The target is a phospholipase/carboxylesterase/thioesterase domain-containing protein from an Eisenbacteria bacterium.

Target sequence (possibly one domain of the full protein): MSEPPLLRHAMTQVHGRYFVRPPRAASRGGWLVGFHGQAQAADVFLADLERVPRGPEWLLASIQGLNRHYTGRTRSIVASWMTSQDRELAIADNVAWVDTVLDRLELEFGAPRAIVFAGFSQGVAMAYRAGLLARRSCAAIVASGGDVPPEMKTMASRPWPRVLAATGARDEWYTPARLEGDMSFVRARRPDARTLVFDGGHEWSDALIEAVGELLAEIDRDANRPE

Starting nanobody, numbered straight along the chain: QVQLQESGGGLVQPGGSLRLSCAASGLTFIILIMSWYRQAPGKERELVATTIWISGSTQYADSVKGRFTISRDNAKNTVSLQMNSLKPEDTAVYYCNLQELGADGVKEYWGQGTQVTVSS

Folding the sequences together gives this model.
């Protein structure tokens, strides 16, 4: 008689990658922290974050998924956040990775006045996970072209940060109908959560970039409010 | 199956202190969040304090900020609530709550509760 093999897990250490664009001068702004999509890498998404109008006044960070690999015969290097295998462990590892990066940013650049997490496509789940599970609270979550992750929908209710959720009118992966379905849930947690359906497809669009810039401006005004 | 063992309740004078503890056993997956709720007579159950297990982030109800401290012991799967400067308004049954993160989402578990009475 043969017994099935025993499955075991153990934690180990790996080096992750992240990119930082420091703010111009002695900025009083916050951190805009981004999570790239599947089959992308952190440098590509940093370029997208740099297009946001208030980008020079904020520290920009682009975190790379820990699972780097070559794609196709071109051997381009891309990264992913997780697969369906051992989902709960991957979620915990990813949140710990975000906290590691934020700890390093604080050590190097000082504490932020506010944090905004932004995700595109697969990175949307990371923006929600970081905003709701990481050690530091955030002022807002920006989610473009990706689902609210399923564990968020089964968690016990508690206050949510501001949310700006978006998709393209012609996005075939994350349709406007899926966005509205997700936002029905999100508004139960944060009634003033905002949506944007822009003229485009599955992309980090110019319209989104302008909306994120306006969100950062609002957060800057709130941080400067007299007591 | 997940079980929560609460301890530390009792009778205390105003201004006194108590420490509640809740140990989790029977986990199949991992702890996502542990919280303390309370329910006073004639009132609805309310959130008192929360810790997100994987990050250590904490959150408190306004009525207890500065007086109560939630903490965790990862090795023992135990959450504690240190309650200082207790007031009669803190009198309630205190419940431990655990949210377990599994493959198919989050499952919620409740303790049986422990009585805290603040009276002279």
């Amino acid at each position: 008689m043969s017994e099935p093999p025993l499955l075991r897990h153990a934690m180990t250490q790996v080096h992750g990658r992240y990119f930082v664009r420091p703010p111009r001068a002695a900025s009083r702004g916050g951190w805009l922290v981004g999570f790239h999509g599947q089959a992308q890498a952190a440098d590509v998404f940093l370029a997208d974050l740099e297009r946001v109008p208030r980008g020079p006044e904020w520290l920009l960070a682009s975190i790379q998924g820990l699972n780097r690999h070559y794609t196709g015969r071109t051997r381009s290097i891309v990264a992913s956040w997780m697969t369906s295998q051992d989902r709960e462990l991957a979620i915990a590892d990813n949140v710990a990775w975000v906290d590691t990066v934020l700890d390093r940013l604080e050590l190097e650049f000082g504490a932020p006045r506010a944090i905004v997490f932004a995700g595109f496509s697969q990175g949307v789940a990371m923006a929600y996970r970081a905003g709701l599970l990481a050690r530091r609270s955030c002022a807002a979550i920006v989610a473009s072209g990706g689902d609210v992750p399923p564990e968020m929908k089964t968690m016990a209710s508690r206050p949510w940060p501001r949310v700006l959720a978006a998709t393209g009118a012609r996005d075939e992966w994350y349709t406007p109908a899926r966005l509205e379905g997700d936002m029905s849930f999100v508004r139960a947690r944060r009634p003033d959560a905002r949506t944007l359906v822009f003229d485009g497809g599955h992309e980090w669009s110019d319209a989104l970039i302008e909306a994120v810039g306006e969100l950062l401006a609002e957060i800057d005004r709130d941080a400067n409010r007299p007591e | 199956q997940v079980q929560l063992q609460e301890s530390g309740g009792g009778l205390v004078q105003p201004g006194g202190s108590l420490r509640l503890s809740c140990a989790a056993s029977g986990l199949t997956f991992i702890i996502l969040i542990m919280s303390w709720y309370r329910q006073a007579p004639g009132k609805e159950r309310e959130l008192v304090a929360t810790t997100i297990w994987i990050s250590g982030s904490t959150q408190y109800a306004d009525s207890v900020k500065g007086r109560f401290t939630i903490s965790r012991d990862n090795a023992k799967n135990t959450v504690s609530l240190q309650m200082n400067s207790l007031k009669p308004e803190d009198t309630a049954v205190y419940y431990c709550n655990l949210q377990e993160l599994g493959a198919d989402g989050v499952k919620e578990y409740w303790g049986q509760g422990t009585q805290v009475t603040v009276s002279s």

Structures and binding outcomes here all come from computation; none of them has been measured.

Flag on L32G, a replacement in CDR1: possible affinity loss, and the prediction makes it a large one. In the starting design, the binder's Leu32 rests against the target's Leu133 and Met155, a greasy pair. The mutant has no pose reliable enough to read new contacts from. The likely reason is that glycine has no side chain to cover those two residues. The starting design stays the working design.

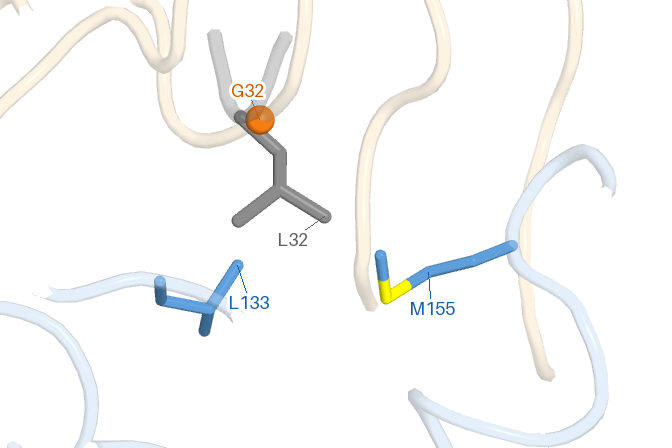
L32G in CDR1, laid onto the earlier design's pose, with the old side chain in gray, the new one in orange and target residues Leu133 and Met155 in blue. Only one of the repeated predictions is pictured each time, with dashes for its possible hydrogen bonds; the text goes by what most predictions agree on, which may be fewer bonds.

Binding was evaluated for S57N, which hurts it according to the model, plainly though not drastically. Ser57 sits in CDR2, where its side chain hydrogen-bonds to the backbone of the target's Arg135 and lies against that residue. No trustworthy contacts can be listed for Asn57. Asparagine is polar too, so lost polarity is a poor explanation; I'd infer that the extra bulk is the problem. The working design is unchanged.

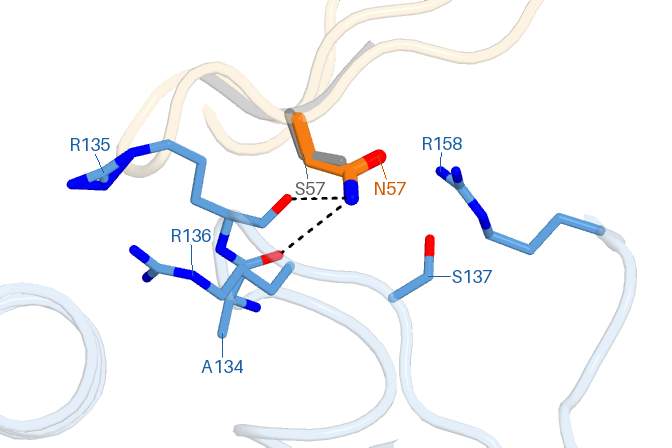
S57N in CDR2, with target residues Ala134, Arg135, Arg136, Ser137 and Arg158.

Next, two glycines in CDR3. With G102I/G105D in place, the binder plausibly binds the target much worse, as predicted. Before the change, Gly102 only grazes the target's Glu88 and Gly105 only grazes Thr154, so little direct contact is at stake. The mutant's own pose is too uncertain to interpret. Perhaps a bulky side chain at 102 crowds the loop, but Asp105 could equally be the culprit, and the pair can't separate them. Neither replacement is kept.

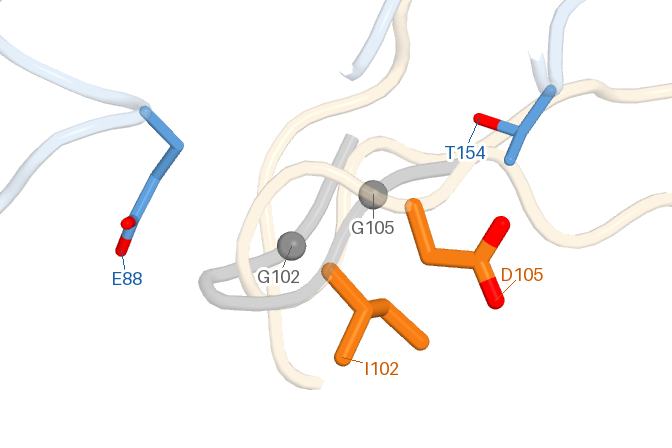
G102I/G105D in CDR3, laid onto the earlier design's pose, with target residues Glu88 and Thr154.

Introduce F29Y in CDR1 and what you get is a predicted improvement in binding. Phe29 lies against the target's Glu88, and Tyr29 does the same. The listed difference is elsewhere: the binder's Gln59 picks up a hydrogen bond to the target's Arg158. Tyrosine keeps the aromatic ring and adds a hydroxyl, which may suit a spot beside a charged residue, but the contacts at 29 don't show that directly. This mutant becomes the working design, so Tyr29 carries forward.

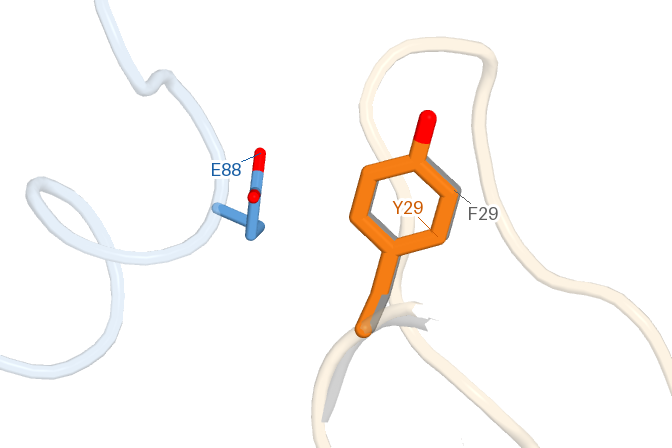
F29Y in CDR1, with target residue Glu88.

The outcome of Q99I/V106D for engagement of the target is a loss, and a large one in the prediction. Both positions are in CDR3. Gln99 uses its side chain to hydrogen-bond to the backbone of the target's Ala156, while Val106 sits against Glu151, Thr154 and Met155 and adds a hydrogen bond from its own backbone to Thr154. The mutant's contacts can't be read with confidence. The chemistry looks unfavorable at both sites, since isoleucine's side chain can't hydrogen-bond and aspartate brings negative charge near Glu151. Which one does more damage is unknown. The working design stands.

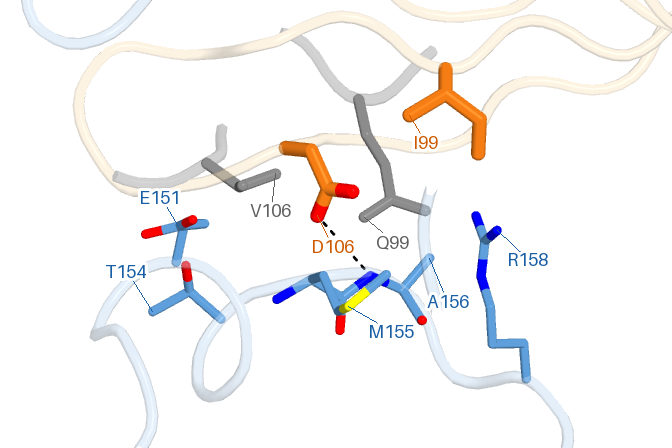
Q99I/V106D in CDR3, with target residues Glu151, Thr154, Met155, Ala156 and Arg158.

Flag on S55F/A103Q, one replacement in CDR2 and one in CDR3: possible affinity loss, again predicted to be large. Ser55's side chain hydrogen-bonds to the backbone of the target's Leu133, and the residue also touches Ala134 and Arg135. Ala103 merely skims Arg87 and Glu88. No dependable pose exists for the mutant. Phenylalanine's side chain can't replace serine's hydrogen bond, which is a reasonable suspicion, but Gln103 came along too and may share the blame. Both are dropped.

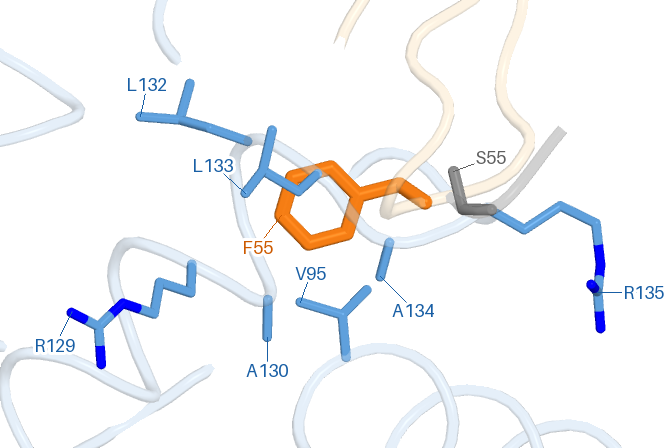
S55F in CDR2, laid onto the earlier design's pose, with target residues Val95, Arg129, Ala130, Leu132, Leu133, Ala134 and Arg135.

Binding was evaluated for S55E, which hurts it badly in the model's view. This mutant tests position 55 alone, starting from the same serine contacts with Leu133, Ala134 and Arg135. You might expect an acid to do well near an arginine, yet the prediction goes the other way, and without a confident pose there are no new contacts to explain it. My inference is that glutamate is too long for a place that held a small serine. Ser55 remains in the working design.

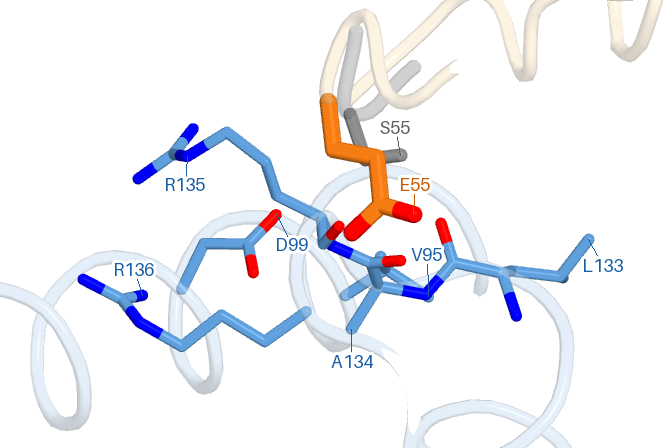
S55E in CDR2, laid onto the earlier design's pose, with target residues Val95, Asp99, Leu133, Ala134, Arg135 and Arg136.

Now S55N/G105A. With both in place, the binder plausibly binds the target better, by prediction. Asn55 keeps the side-chain hydrogen bond to Leu133's backbone, still lies against Arg135, and adds a hydrogen bond to the target's Asp99. Ala105 now rests on Thr154, which Gly105 only grazed. Nearby in CDR3, Ala103's backbone gains a hydrogen bond to Arg87 and Asp104 forms a salt bridge with the same arginine, while Ile54 loses its contact with Leu133. The extra polar contact at 55 is an appealing reason, but the pair doesn't isolate it. Both replacements enter the working design.

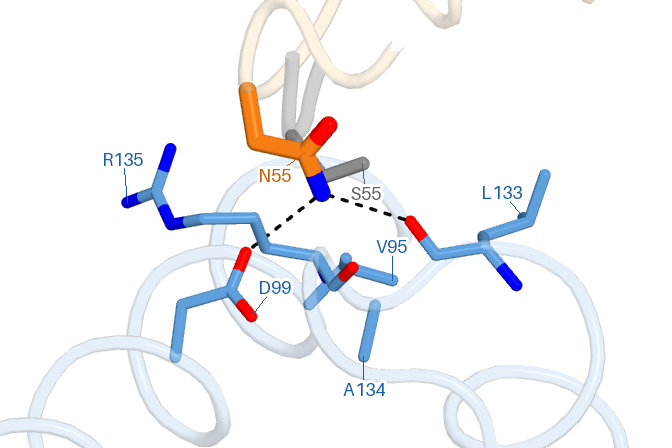
S55N in CDR2, with target residues Val95, Asp99, Leu133, Ala134 and Arg135.

Introduce I52S in CDR2 and what you get is a large predicted decline in binding. Ile52 lies against the target's Leu133, one hydrophobic side chain on another. The mutant has no pose worth trusting. Serine is smaller and polar, so it probably can't give Leu133 the same greasy cover. Ile52 stays.

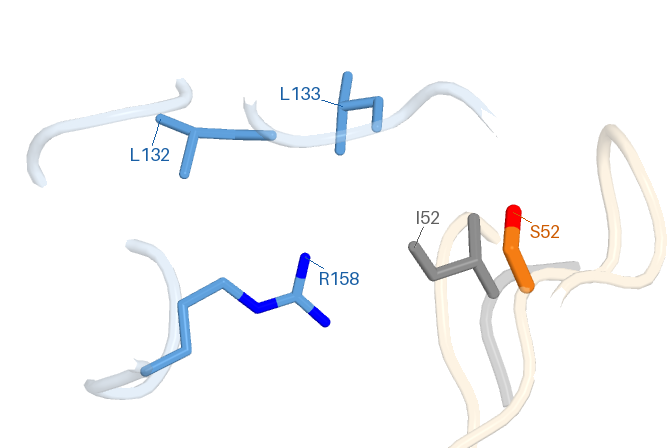
I52S in CDR2, with target residues Leu132, Leu133 and Arg158.

The outcome of Y29I/I54L for engagement of the target is a loss, large by prediction. Tyr29 in CDR1 sits on Glu88; Ile54 in CDR2 sits on Ala92 and Val95. Contacts in the mutant are not predicted reliably. Leucine at 54 is still greasy and about the same size, whereas isoleucine at 29 gives up the aromatic ring, so I lean towards 29 as the weak point. That is only an inference, because the two were changed together. The working design keeps Tyr29 and Ile54.

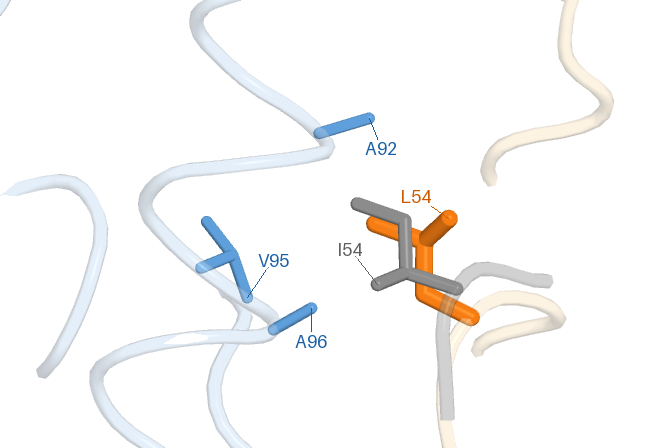
I54L in CDR2, with target residues Ala92, Val95 and Ala96.

Flag on S57E/D104N: possible affinity loss, with a large drop predicted. In the working design, Ser57 lies against the target's Arg135, and Asp104 in CDR3 holds a salt bridge with Arg87. The mutant gives no confident contacts at either site. Asparagine is neutral and can't form that salt bridge, which may matter, but Glu57 also replaces a small side chain with a long charged one. The pair leaves the cause open, and neither replacement is kept.

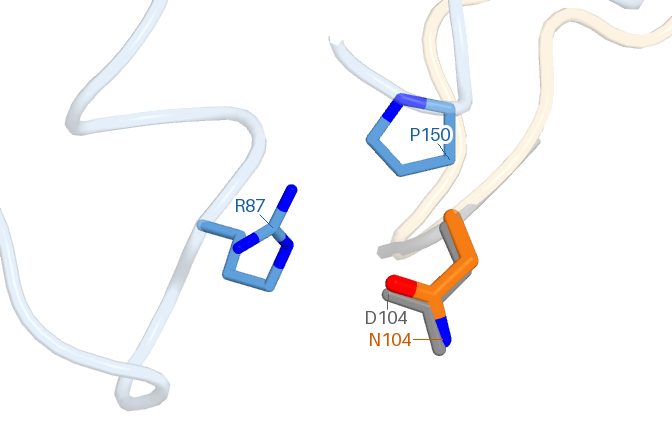
D104N in CDR3, with target residues Arg87 and Pro150.

Binding was evaluated for D104K/A105T, which helps it according to the prediction. That is surprising on contacts alone. The salt bridge from Asp104 to Arg87 disappears, and Lys104 only skims Arg87, Pro150 and Glu151. Thr105 touches Thr154 more lightly than Ala105 did. A positive charge near Glu151 could be favorable, but the contacts are too faint to settle it, and the two replacements can't be credited separately. It does show that the Arg87 salt bridge isn't indispensable. Lys104 and Thr105 both join the working design.

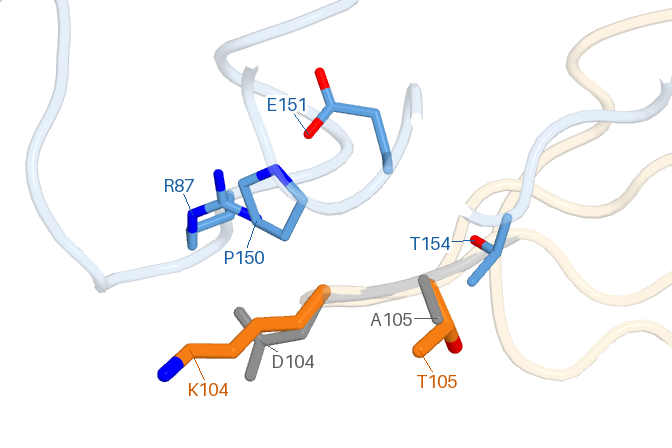
D104K/A105T in CDR3, with target residues Arg87, Pro150, Glu151 and Thr154.

Back to CDR2 with S57T. With it in place, the binder plausibly binds the target worse, a plain drop in the prediction. Ser57 lies against Arg135; Thr57 only brushes Ala134 and Arg135. Threonine keeps the hydroxyl and adds a methyl group, so the small increase in size seems the likeliest cause. Ser57 remains.

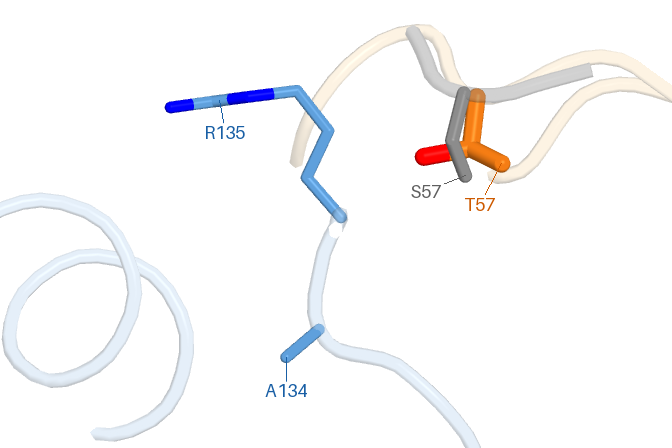
S57T in CDR2, with target residues Ala134 and Arg135.

Introduce Y29F, which restores the original CDR1 residue, and what you get is essentially no predicted shift in binding. Phe29 sits on Glu88 just as Tyr29 does. Elsewhere, Lys104 settles against Pro150 and forms a backbone-to-backbone hydrogen bond with Glu151, while Ile52 loses contact with Arg158. These changes may offset each other. In this context, the tyrosine hydroxyl appears to matter little. The working design keeps Tyr29.

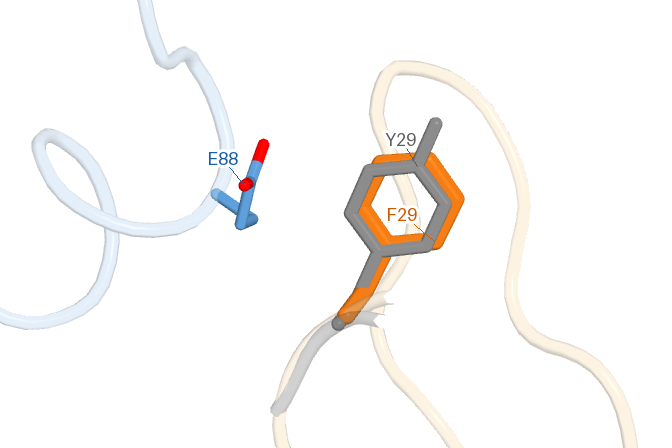
Y29F in CDR1, with target residue Glu88.

The outcome of N55G for engagement of the target is a loss, predicted to be large. Asn55 hydrogen-bonds to Asp99 and to Leu133's backbone, and lies against Arg135. Gly55 keeps only a hydrogen bond from its own backbone to Arg135. With no side chain, glycine can't make the other two hydrogen bonds, which probably explains the drop. Asn55 stays.

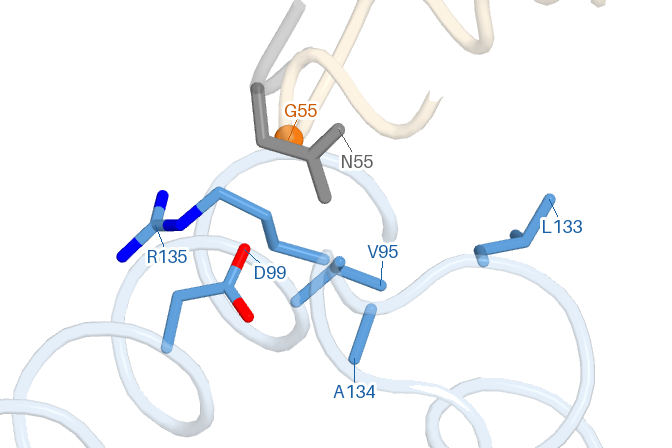
N55G in CDR2, with target residues Val95, Asp99, Leu133, Ala134 and Arg135.

The best design overall is therefore the D104K/A105T mutant, which also carries F29Y and S55N. It is predicted to bind far better than the starting nanobody, with moderate confidence in its interface.

Final design: QVQLQESGGGLVQPGGSLRLSCAASGLTYIILIMSWYRQAPGKERELVATTIWINGSTQYADSVKGRFTISRDNAKNTVSLQMNSLKPEDTAVYYCNLQELGAKTVKEYWGQGTQVTVSS

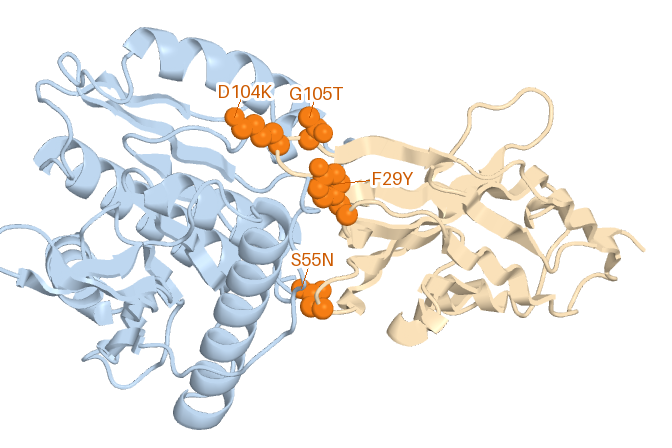
The whole final complex, with the target in pale blue, the binder in pale orange and the side chains that differ from the start as orange spheres.

So what does this target want from a binder? The predictions favor a greasy core ringed by well-placed polar groups. Leu32 covers Leu133 and Met155, and Ile52 covers Leu133; glycine at 32 and serine at 52 both look very costly. Ile54 fills in over Ala92 and Val95, though it was only changed alongside position 29. At 29, the predictions favor an aromatic residue against Glu88, with tyrosine and phenylalanine close to interchangeable in the later design.

Position 55 wants a compact polar side chain that reaches Leu133's backbone. Serine does this, and asparagine also reaches Asp99. Glutamate and glycine fare badly there, as does phenylalanine in a pair. Position 57 favors serine: asparagine and threonine are both predicted to be worse, and glutamate also fails, though in a pair.

In CDR3, Gln99 and Val106 are best left alone, since changing them together is predicted to be very costly. Position 105 accepts alanine or threonine in the pairs tried, while aspartate appears only in a losing pair. Lysine is tolerated at 104. Avoid stripping side chains from the greasy core, putting bulk at 57, or adding a negative charge at 55.